# Side-chain changes in a minibinder against a DUF2147 domain-containing protein

The target is a DUF2147 domain-containing protein from Alphaproteobacteria.

Target sequence: MKISLLRSSVAIAGLLAFTVTASAASPFGTWKRPDGSTAKVSDCGGKMCGVVTSGKKSGFKMFKGIPKTGANTWAGDMWHPKMGSWMTFNGTVKLSGNQLSVKGCAIGKSMCDSETWTR

Starting binder sequence: MKLKFEFPRDAKSNAELRREIKRQIHEAYEQIVRAAPALRDEAEEKKEQAIYFVDSVFANLGPGPNFTSAERAHALVRSPLMALVRKVDRLNQ

Co-folded model of the target and the binder:
């Protein structure tokens, strides 16, 4: 009799706090790269831009406006800070929760690289 | 300026390919700096990028030799090298 009212009240209050269960998944914001540096991903004219924001390569543009190509997927030209702007990758960015999969290949599919960014 | 930058077709393993291609990169950029010391900073940057790229290509390959991948990597790193050779030629004309 008496204890069930306490359980109901605590459970309802916990549920009514409505922790954000899922925001619309957004790729935009600051991400941590595997080497410990950070990158800012932003909306640039309805496309995705990405720039390194810390370390020796701060300011390096990894994406310069890649279009969305599917649910949580963007694809287009991208560059790697350690390989320089002369090496263009055909790449794909995929958002999955708090992970951003950044994958790309140069020379068709002869050389491929991937990183997982976290936040 | 003339640079020797030929793909090592006689290599017998990926270790040999990786080693020889990197040796060629180091030598080529040393020759560029000797011919045009003013280009030192750019040459060092391009050399570091080329070395990192070659190491990345070989990082997940087995004992090999993987001639297709290695030859493509060699051709790709040649492009910024030749761009610097053209700068050397302009500076020394």

Nothing here was measured in an experiment; the structures and the effects on binding are all computational predictions.

## Binder helices 2 and 3 against the target's loops

Step 1. Once E45M+A73F is introduced, the binder is predicted to become much weaker. E45, on binder helix 2, originally just grazes target K57, and A73, on helix 3, just grazes target I107. With a charge removed at one site and a bulky ring added at the other, the binder can no longer be placed reliably on the target. Either change could be responsible, and the starting sequence remains the working design.

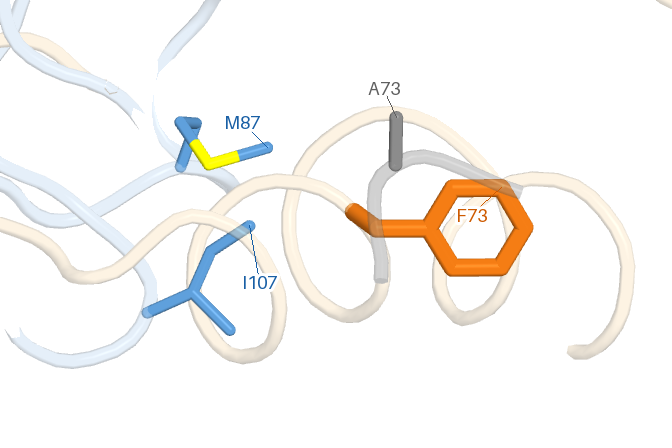
A73F overlaid on the earlier pose near target M87 and I107, with the old side chain in gray, the new one in orange and target residues in blue. Only one of the repeated predictions is pictured each time, with dashes for its possible hydrogen bonds; some don't hold up in repeat predictions, and the text doesn't count them.

Step 2. Introduced into this binder, Y52A is a predicted setback for binding. The helix 2 tyrosine lies against target loop residues H80, K82 and M83, whereas the alanine variant has no dependable bound arrangement. A methyl group probably cannot cover the surface that the ring does, and the tyrosine stays.

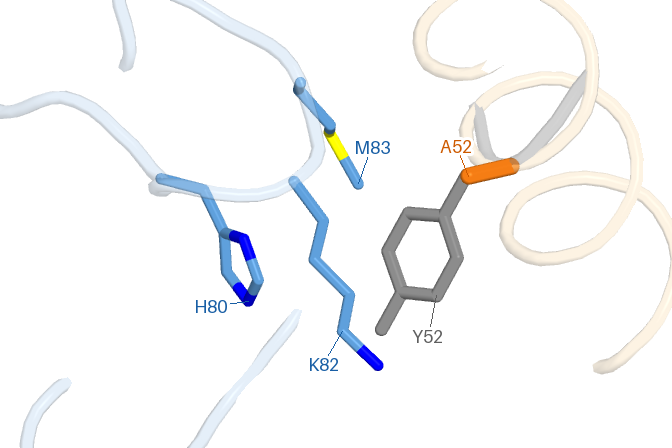
Y52A superimposed on the earlier pose, beside target H80, K82 and M83.

Step 3. For Q49D+Y52L, computed binding deteriorates relative to the working design. Binder Q49, a helical turn from Y52, rests against target M83 and G84 and hydrogen-bonds to target W86. Aspartate is shorter and charged, while leucine lacks the flat face that Y52 presents to the loop. Both differences may matter, but the variant's placement is too uncertain to reveal new contacts. Neither change is kept.

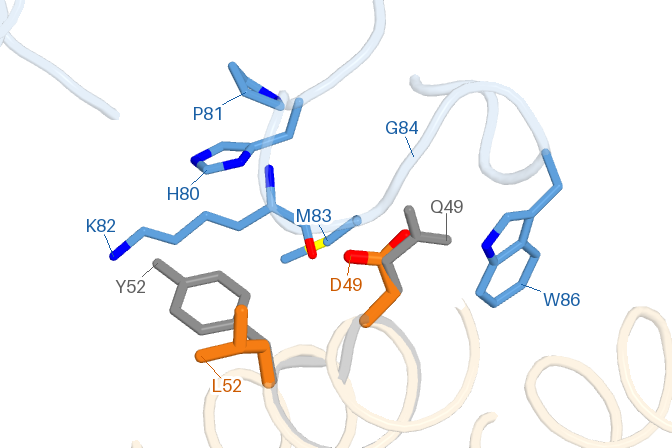
Q49D+Y52L overlaid on the earlier pose, with target H80 through G84 and W86.

Step 4. S69I registers in the prediction as probably tighter than the working design. The serine on binder helix 3 only brushes target S110, but isoleucine settles against it. The larger, branched side chain plausibly fills space that serine leaves open. S69I is carried forward.

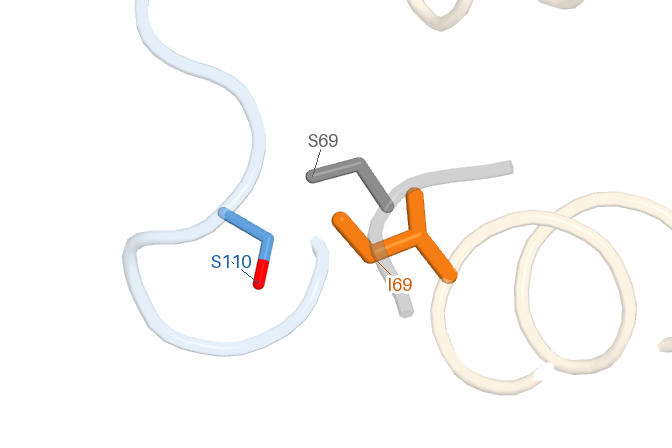
S69I beside target S110.

Step 5. With R72F, the modelled complex seems far more loosely bound. R72, on binder helix 3, leans against target I107, and the phenylalanine variant finds no well-defined position. Arginine can lay its long, flexible side chain along a hydrophobic neighbour while leaving its charged tip exposed, an arrangement that a rigid ring may be unable to copy. R72 is retained.

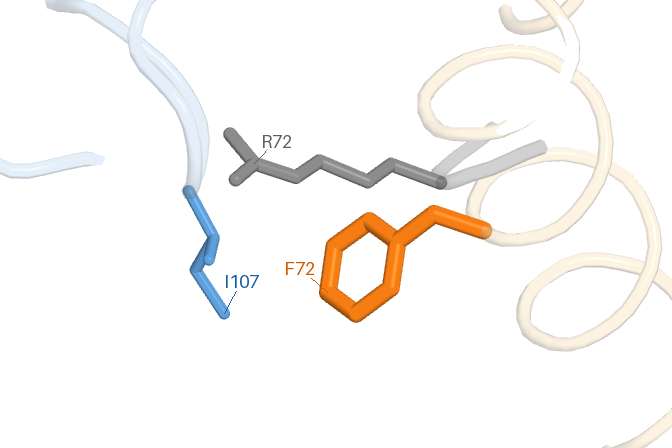
R72F next to target I107.

## The target strand around C112 and the neighbouring loops

Step 6. Once N60K+V77A is introduced, the binder is predicted to become much tighter. N60, on binder helix 2, has no consistent partner, whereas the longer lysine hydrogen-bonds to the backbone of target C112. Binder position 77, on helix 3, only skims target W86 as either valine or alanine. Elsewhere, binder V57 gains contact with target I107, and binder Y52 loses contact with target H80.

The new hydrogen bond is an attractive explanation, but the smaller alanine might also let the helices seat differently, and the two effects cannot be separated. Both changes enter the working design.

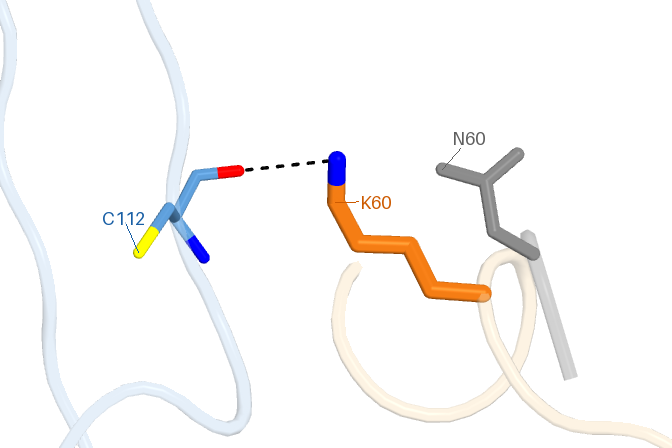
N60K beside target C112.

Step 7. Introduced into this binder, Y52R+A77L is a large setback for predicted binding. The binder sits on the target in another way: Y52's contacts with target K82 and M83 give way to a glancing contact between R52 and target I107, and position 77 moves from the edge of target W86 onto target M111. Loss of the ring, added bulk at 77 or both could drive the shift. The pair is dropped.

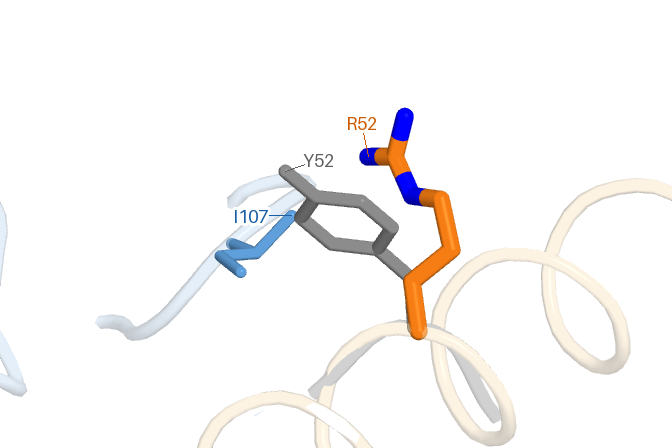
Y52R near target I107, with the old binder overlaid on the new pose.

Step 8. For S56D, computed binding deteriorates sharply. S56, on binder helix 2, lies just within reach of target M83 and M111. Aspartate makes fuller contact with M83 but brings its negative charge close to target D113. Binder K60 and I69 also come to rest on target M111, with I69 leaving target S110. Repulsion between the carboxylates probably outweighs the added packing, and the change is not kept.

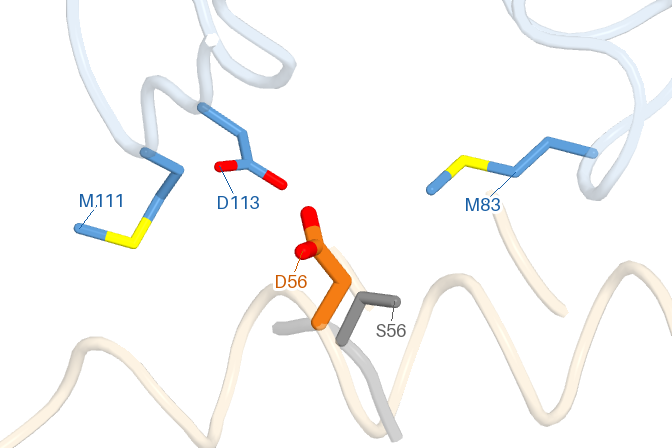
S56D among target M83, M111 and D113.

Step 9. R72K registers in the prediction as probably looser than the working design. Lysine preserves both the positive charge and the contact with target I107, although binder Q49 loses its contact with target G84. The local contacts do not explain the decline, but charge alone seems insufficient at this position. Arginine stays.

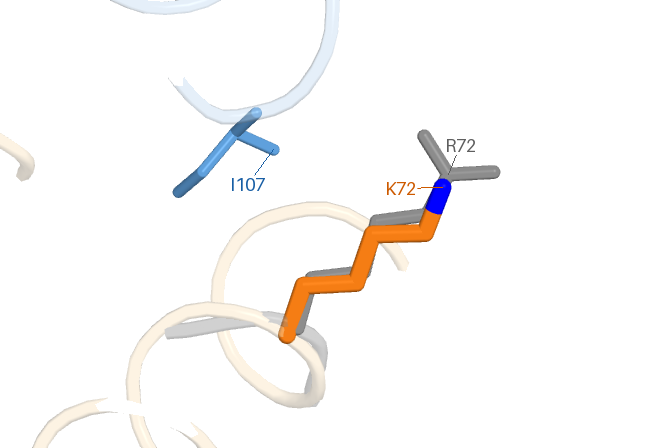
R72K alongside target I107.

## Around the target loop from K82 to W86

Step 10. With Q49F+P80M, the modelled complex seems much more loosely bound. Binder Q49 and P80, the latter on helix 3, both lie against target W86, and Q49 also hydrogen-bonds to it. Phenylalanine cannot supply that bond, and methionine replaces a compact ring with a long, flexible chain. No trustworthy bound structure emerges to show which matters more, and both changes are discarded.

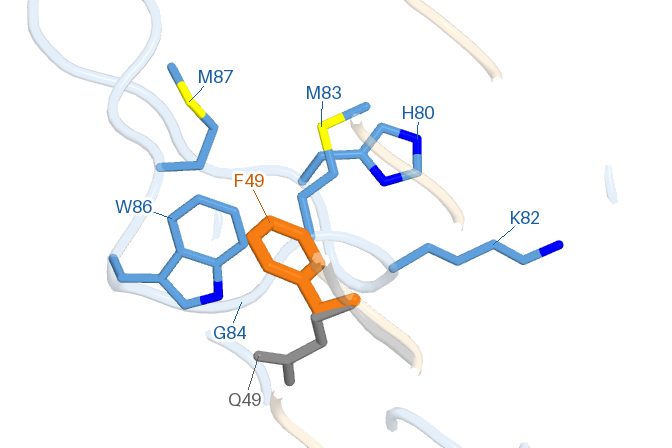
Q49F superimposed on the earlier pose, with target residues including M83, G84 and W86.

Step 11. Once E30D+A77I is introduced, the binder is expected to become much weaker. Position 30, on binder helix 1, makes no lasting target contact in either form. Isoleucine at 77 presses against target W86, which alanine only skims, and binder K46 also meets W86. Meanwhile, binder Q49 loses its packing against W86, and binder V57 parts from target I107. Bulk at 77 may disturb the fit, although an indirect effect of E30D cannot be excluded. The working design is unchanged.

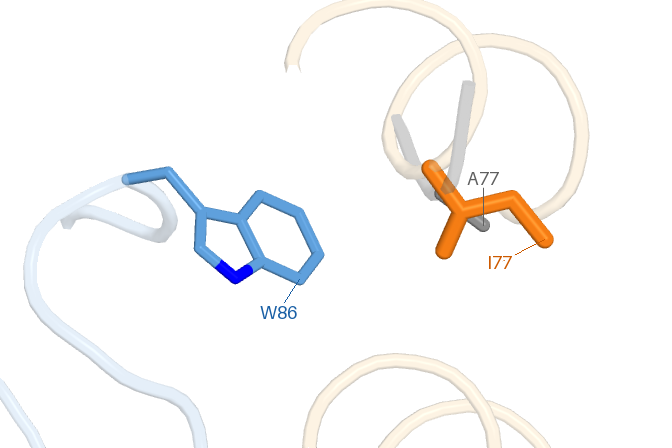
A77I next to target W86.

Step 12. Introduced into this binder, Y52Q is a major predicted setback. The tyrosine lies against target K82 and M83, and with glutamine the binder's position becomes uncertain. Glutamine retains a polar end but has no aromatic face, which suggests that the ring's broad surface matters here. Y52 stays.

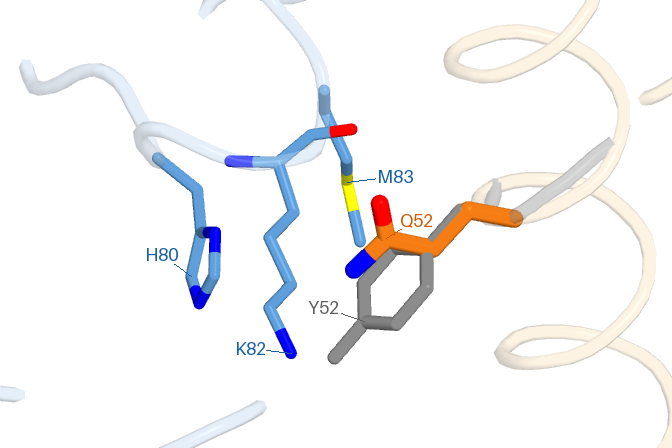
Y52Q overlaid on the earlier pose near target H80, K82 and M83.

Step 13. For K46R, computed binding falls below that of the working design. On binder helix 2, arginine turns lysine's marginal contact with target W86 into a substantial one. However, W86 loses its hydrogen bond with binder Q49 and its packing with binder F53. The new contact appears to come at the expense of more useful ones, and K46 is retained.

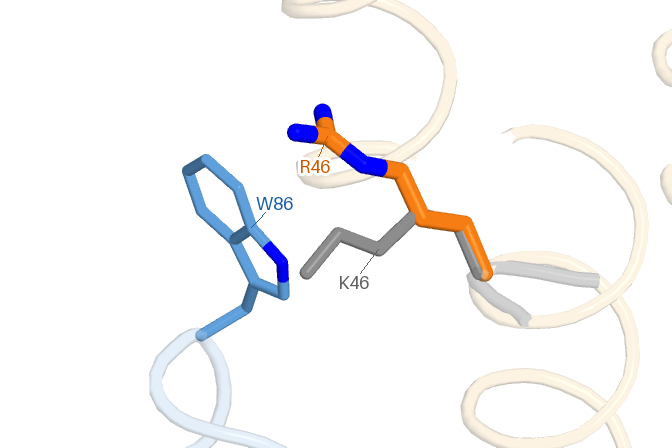
K46R beside target W86.

## The surface around target M83

Step 14. S56W registers in the prediction as probably tighter than the working design. Where serine hardly reaches target M83 and M111, tryptophan spreads across target M83, F89, A106, M111 and D113, and hydrogen-bonds to D113. Binder K60 gains contact with target M111, while binder V57, I69 and L76 lose contact with target M111, S110 and I107, respectively.

The comparison with S56D is instructive. This patch is largely hydrophobic but includes an acid, so an indole, with its broad nonpolar face and NH donor, plausibly suits it as a carboxylate does not. S56W joins the working design.

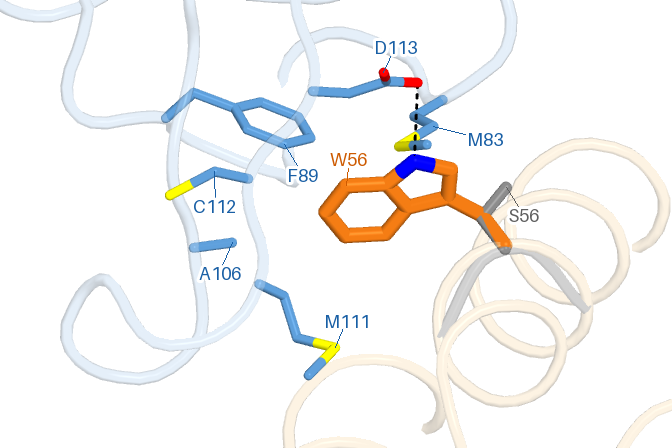
S56W with target M83, F89, A106, M111, C112 and D113.

Step 15. With Y52Q, now made alongside W56, the modelled complex seems more loosely bound. Glutamine only brushes target K82 and M83, which tyrosine covers, and binder V57 regains target M111. The penalty is smaller than in step 12, perhaps because W56 helps hold the binder in place. Tyrosine is again retained.

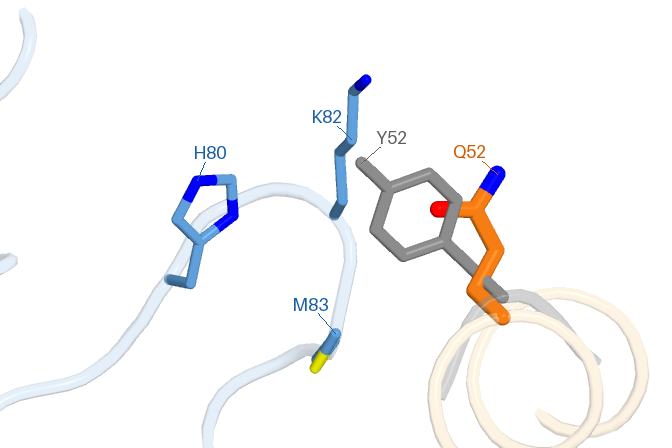
Y52Q beside target H80, K82 and M83.

Step 16. Once Q49R+Y52H is introduced, the binder is predicted to become far weaker. Arginine still lies against target M83, G84 and W86, and histidine against target K82 and M83, but the hydrogen bond from position 49 to W86 is gone. That loss, the added charge or the smaller ring could each contribute; touching the same residues does not guarantee the same fit. Neither change is kept.

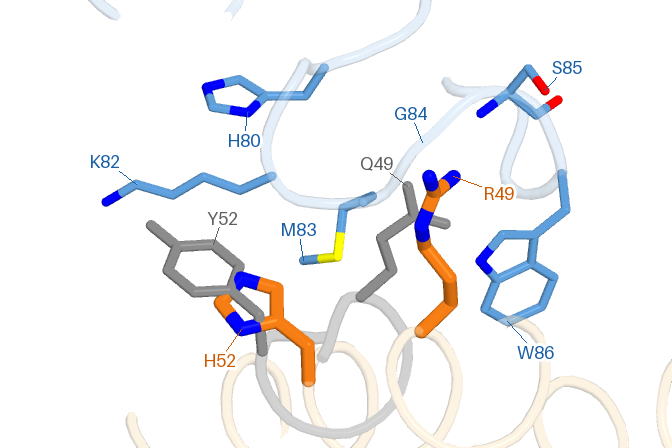
Q49R+Y52H with target residues including K82, M83, G84 and W86.

## Binder helix 1 and the contact faces of helices 2 and 3

Step 17. Introduced into this binder, A15P is a roughly neutral change for predicted binding. Neither residue at this helix 1 position engages the target consistently. Proline can disrupt a helix, and a salt bridge appears between binder K60 and target D113, yet no net effect is evident. The working design keeps alanine.

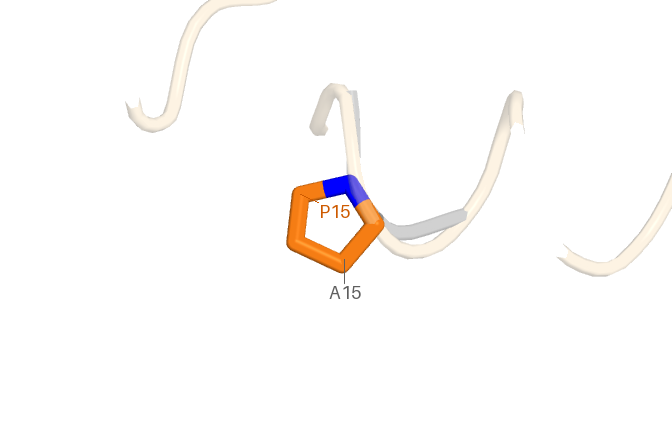
A15P, with no target residue near enough to be drawn.

Step 18. For F53I, computed binding holds about steady. F53, on binder helix 2, contacts target M83, W86 and M87, whereas isoleucine reaches only M83. Binder W56 and L76 also lose target A106 and M87, respectively. In exchange, binder K46 meets target W86, binder Y52 meets target H80, and binder E48 forms a salt bridge with target K56. These gains may offset the losses, but with no clear advantage, F53 stays.

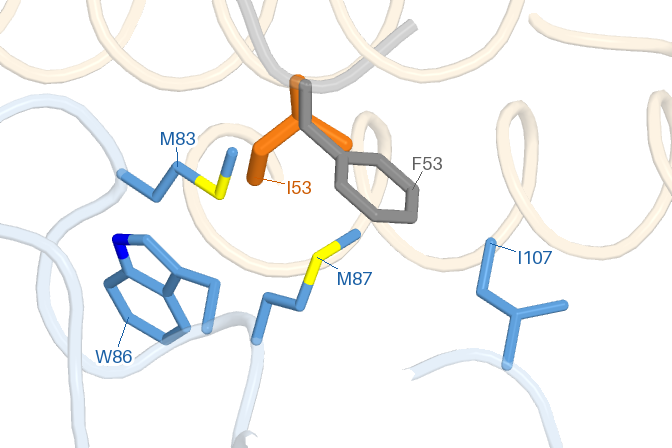
F53I among target M83, W86, M87 and I107.

Step 19. R72A registers in the prediction as probably much looser than the working design. Alanine gives up arginine's contact with target I107. On helix 2, binder Q49 loses both its packing and its hydrogen bond with target W86, and binder F53 loses target M83. New contacts from binder Y52, K60 and T68 to target H80, D113 and M111, respectively, apparently do not compensate. R72 may therefore help position the binder as a whole, and it is retained.

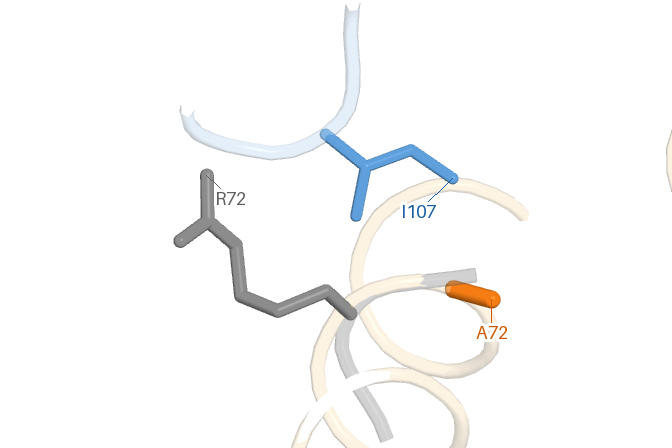
R72A near target I107, with the old binder superimposed on the new pose.

## The interface as a whole

The best design in the series is the one from step 14. It carries S56W+N60K+S69I+V77A, has a confidently modelled interface and is predicted to bind much more tightly than the starting design.

Final binder sequence: MKLKFEFPRDAKSNAELRREIKRQIHEAYEQIVRAAPALRDEAEEKKEQAIYFVDWVFAKLGPGPNFTIAERAHALARSPLMALVRKVDRLNQ

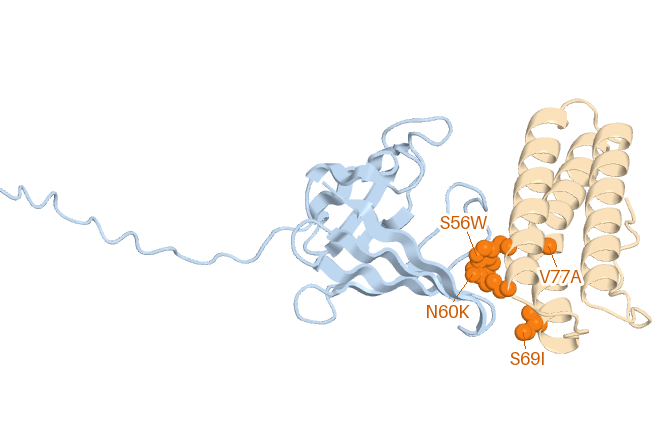
The whole final complex, with the target in pale blue, the binder in pale orange and the side chains that differ from the start as orange spheres.

The predictions favor a binder that covers the target's exposed hydrophobic side chains and places hydrogen bonds among them. On binder helix 2, this means tryptophan at 56, spanning target M83, F89, A106 and M111 and bonding to D113. It also means tyrosine at 52 against target K82 and M83, and glutamine at 49 bonding to target W86, although position 49 is only ever varied in pairs. Binder position 53 accepts either phenylalanine or isoleucine. Lysine at 60, reaching the backbone of target C112, is favored in combination with alanine at 77.

On binder helix 3, the predictions favor isoleucine over serine at 69, which ends up against target M111, and arginine at 72 against target I107. Binder A50 and P80 against target W86, V57 against target I107 and L76 against target M87 complete the nonpolar surface, though none is tested alone.

The predictions disfavor an acid at binder position 56, near target D113, removal of the ring at 52, and replacement of R72 by alanine, lysine or phenylalanine. They also caution against larger side chains at binder position 46 and, less certainly, 77, where a new contact with target W86 can come at the cost of those already in place.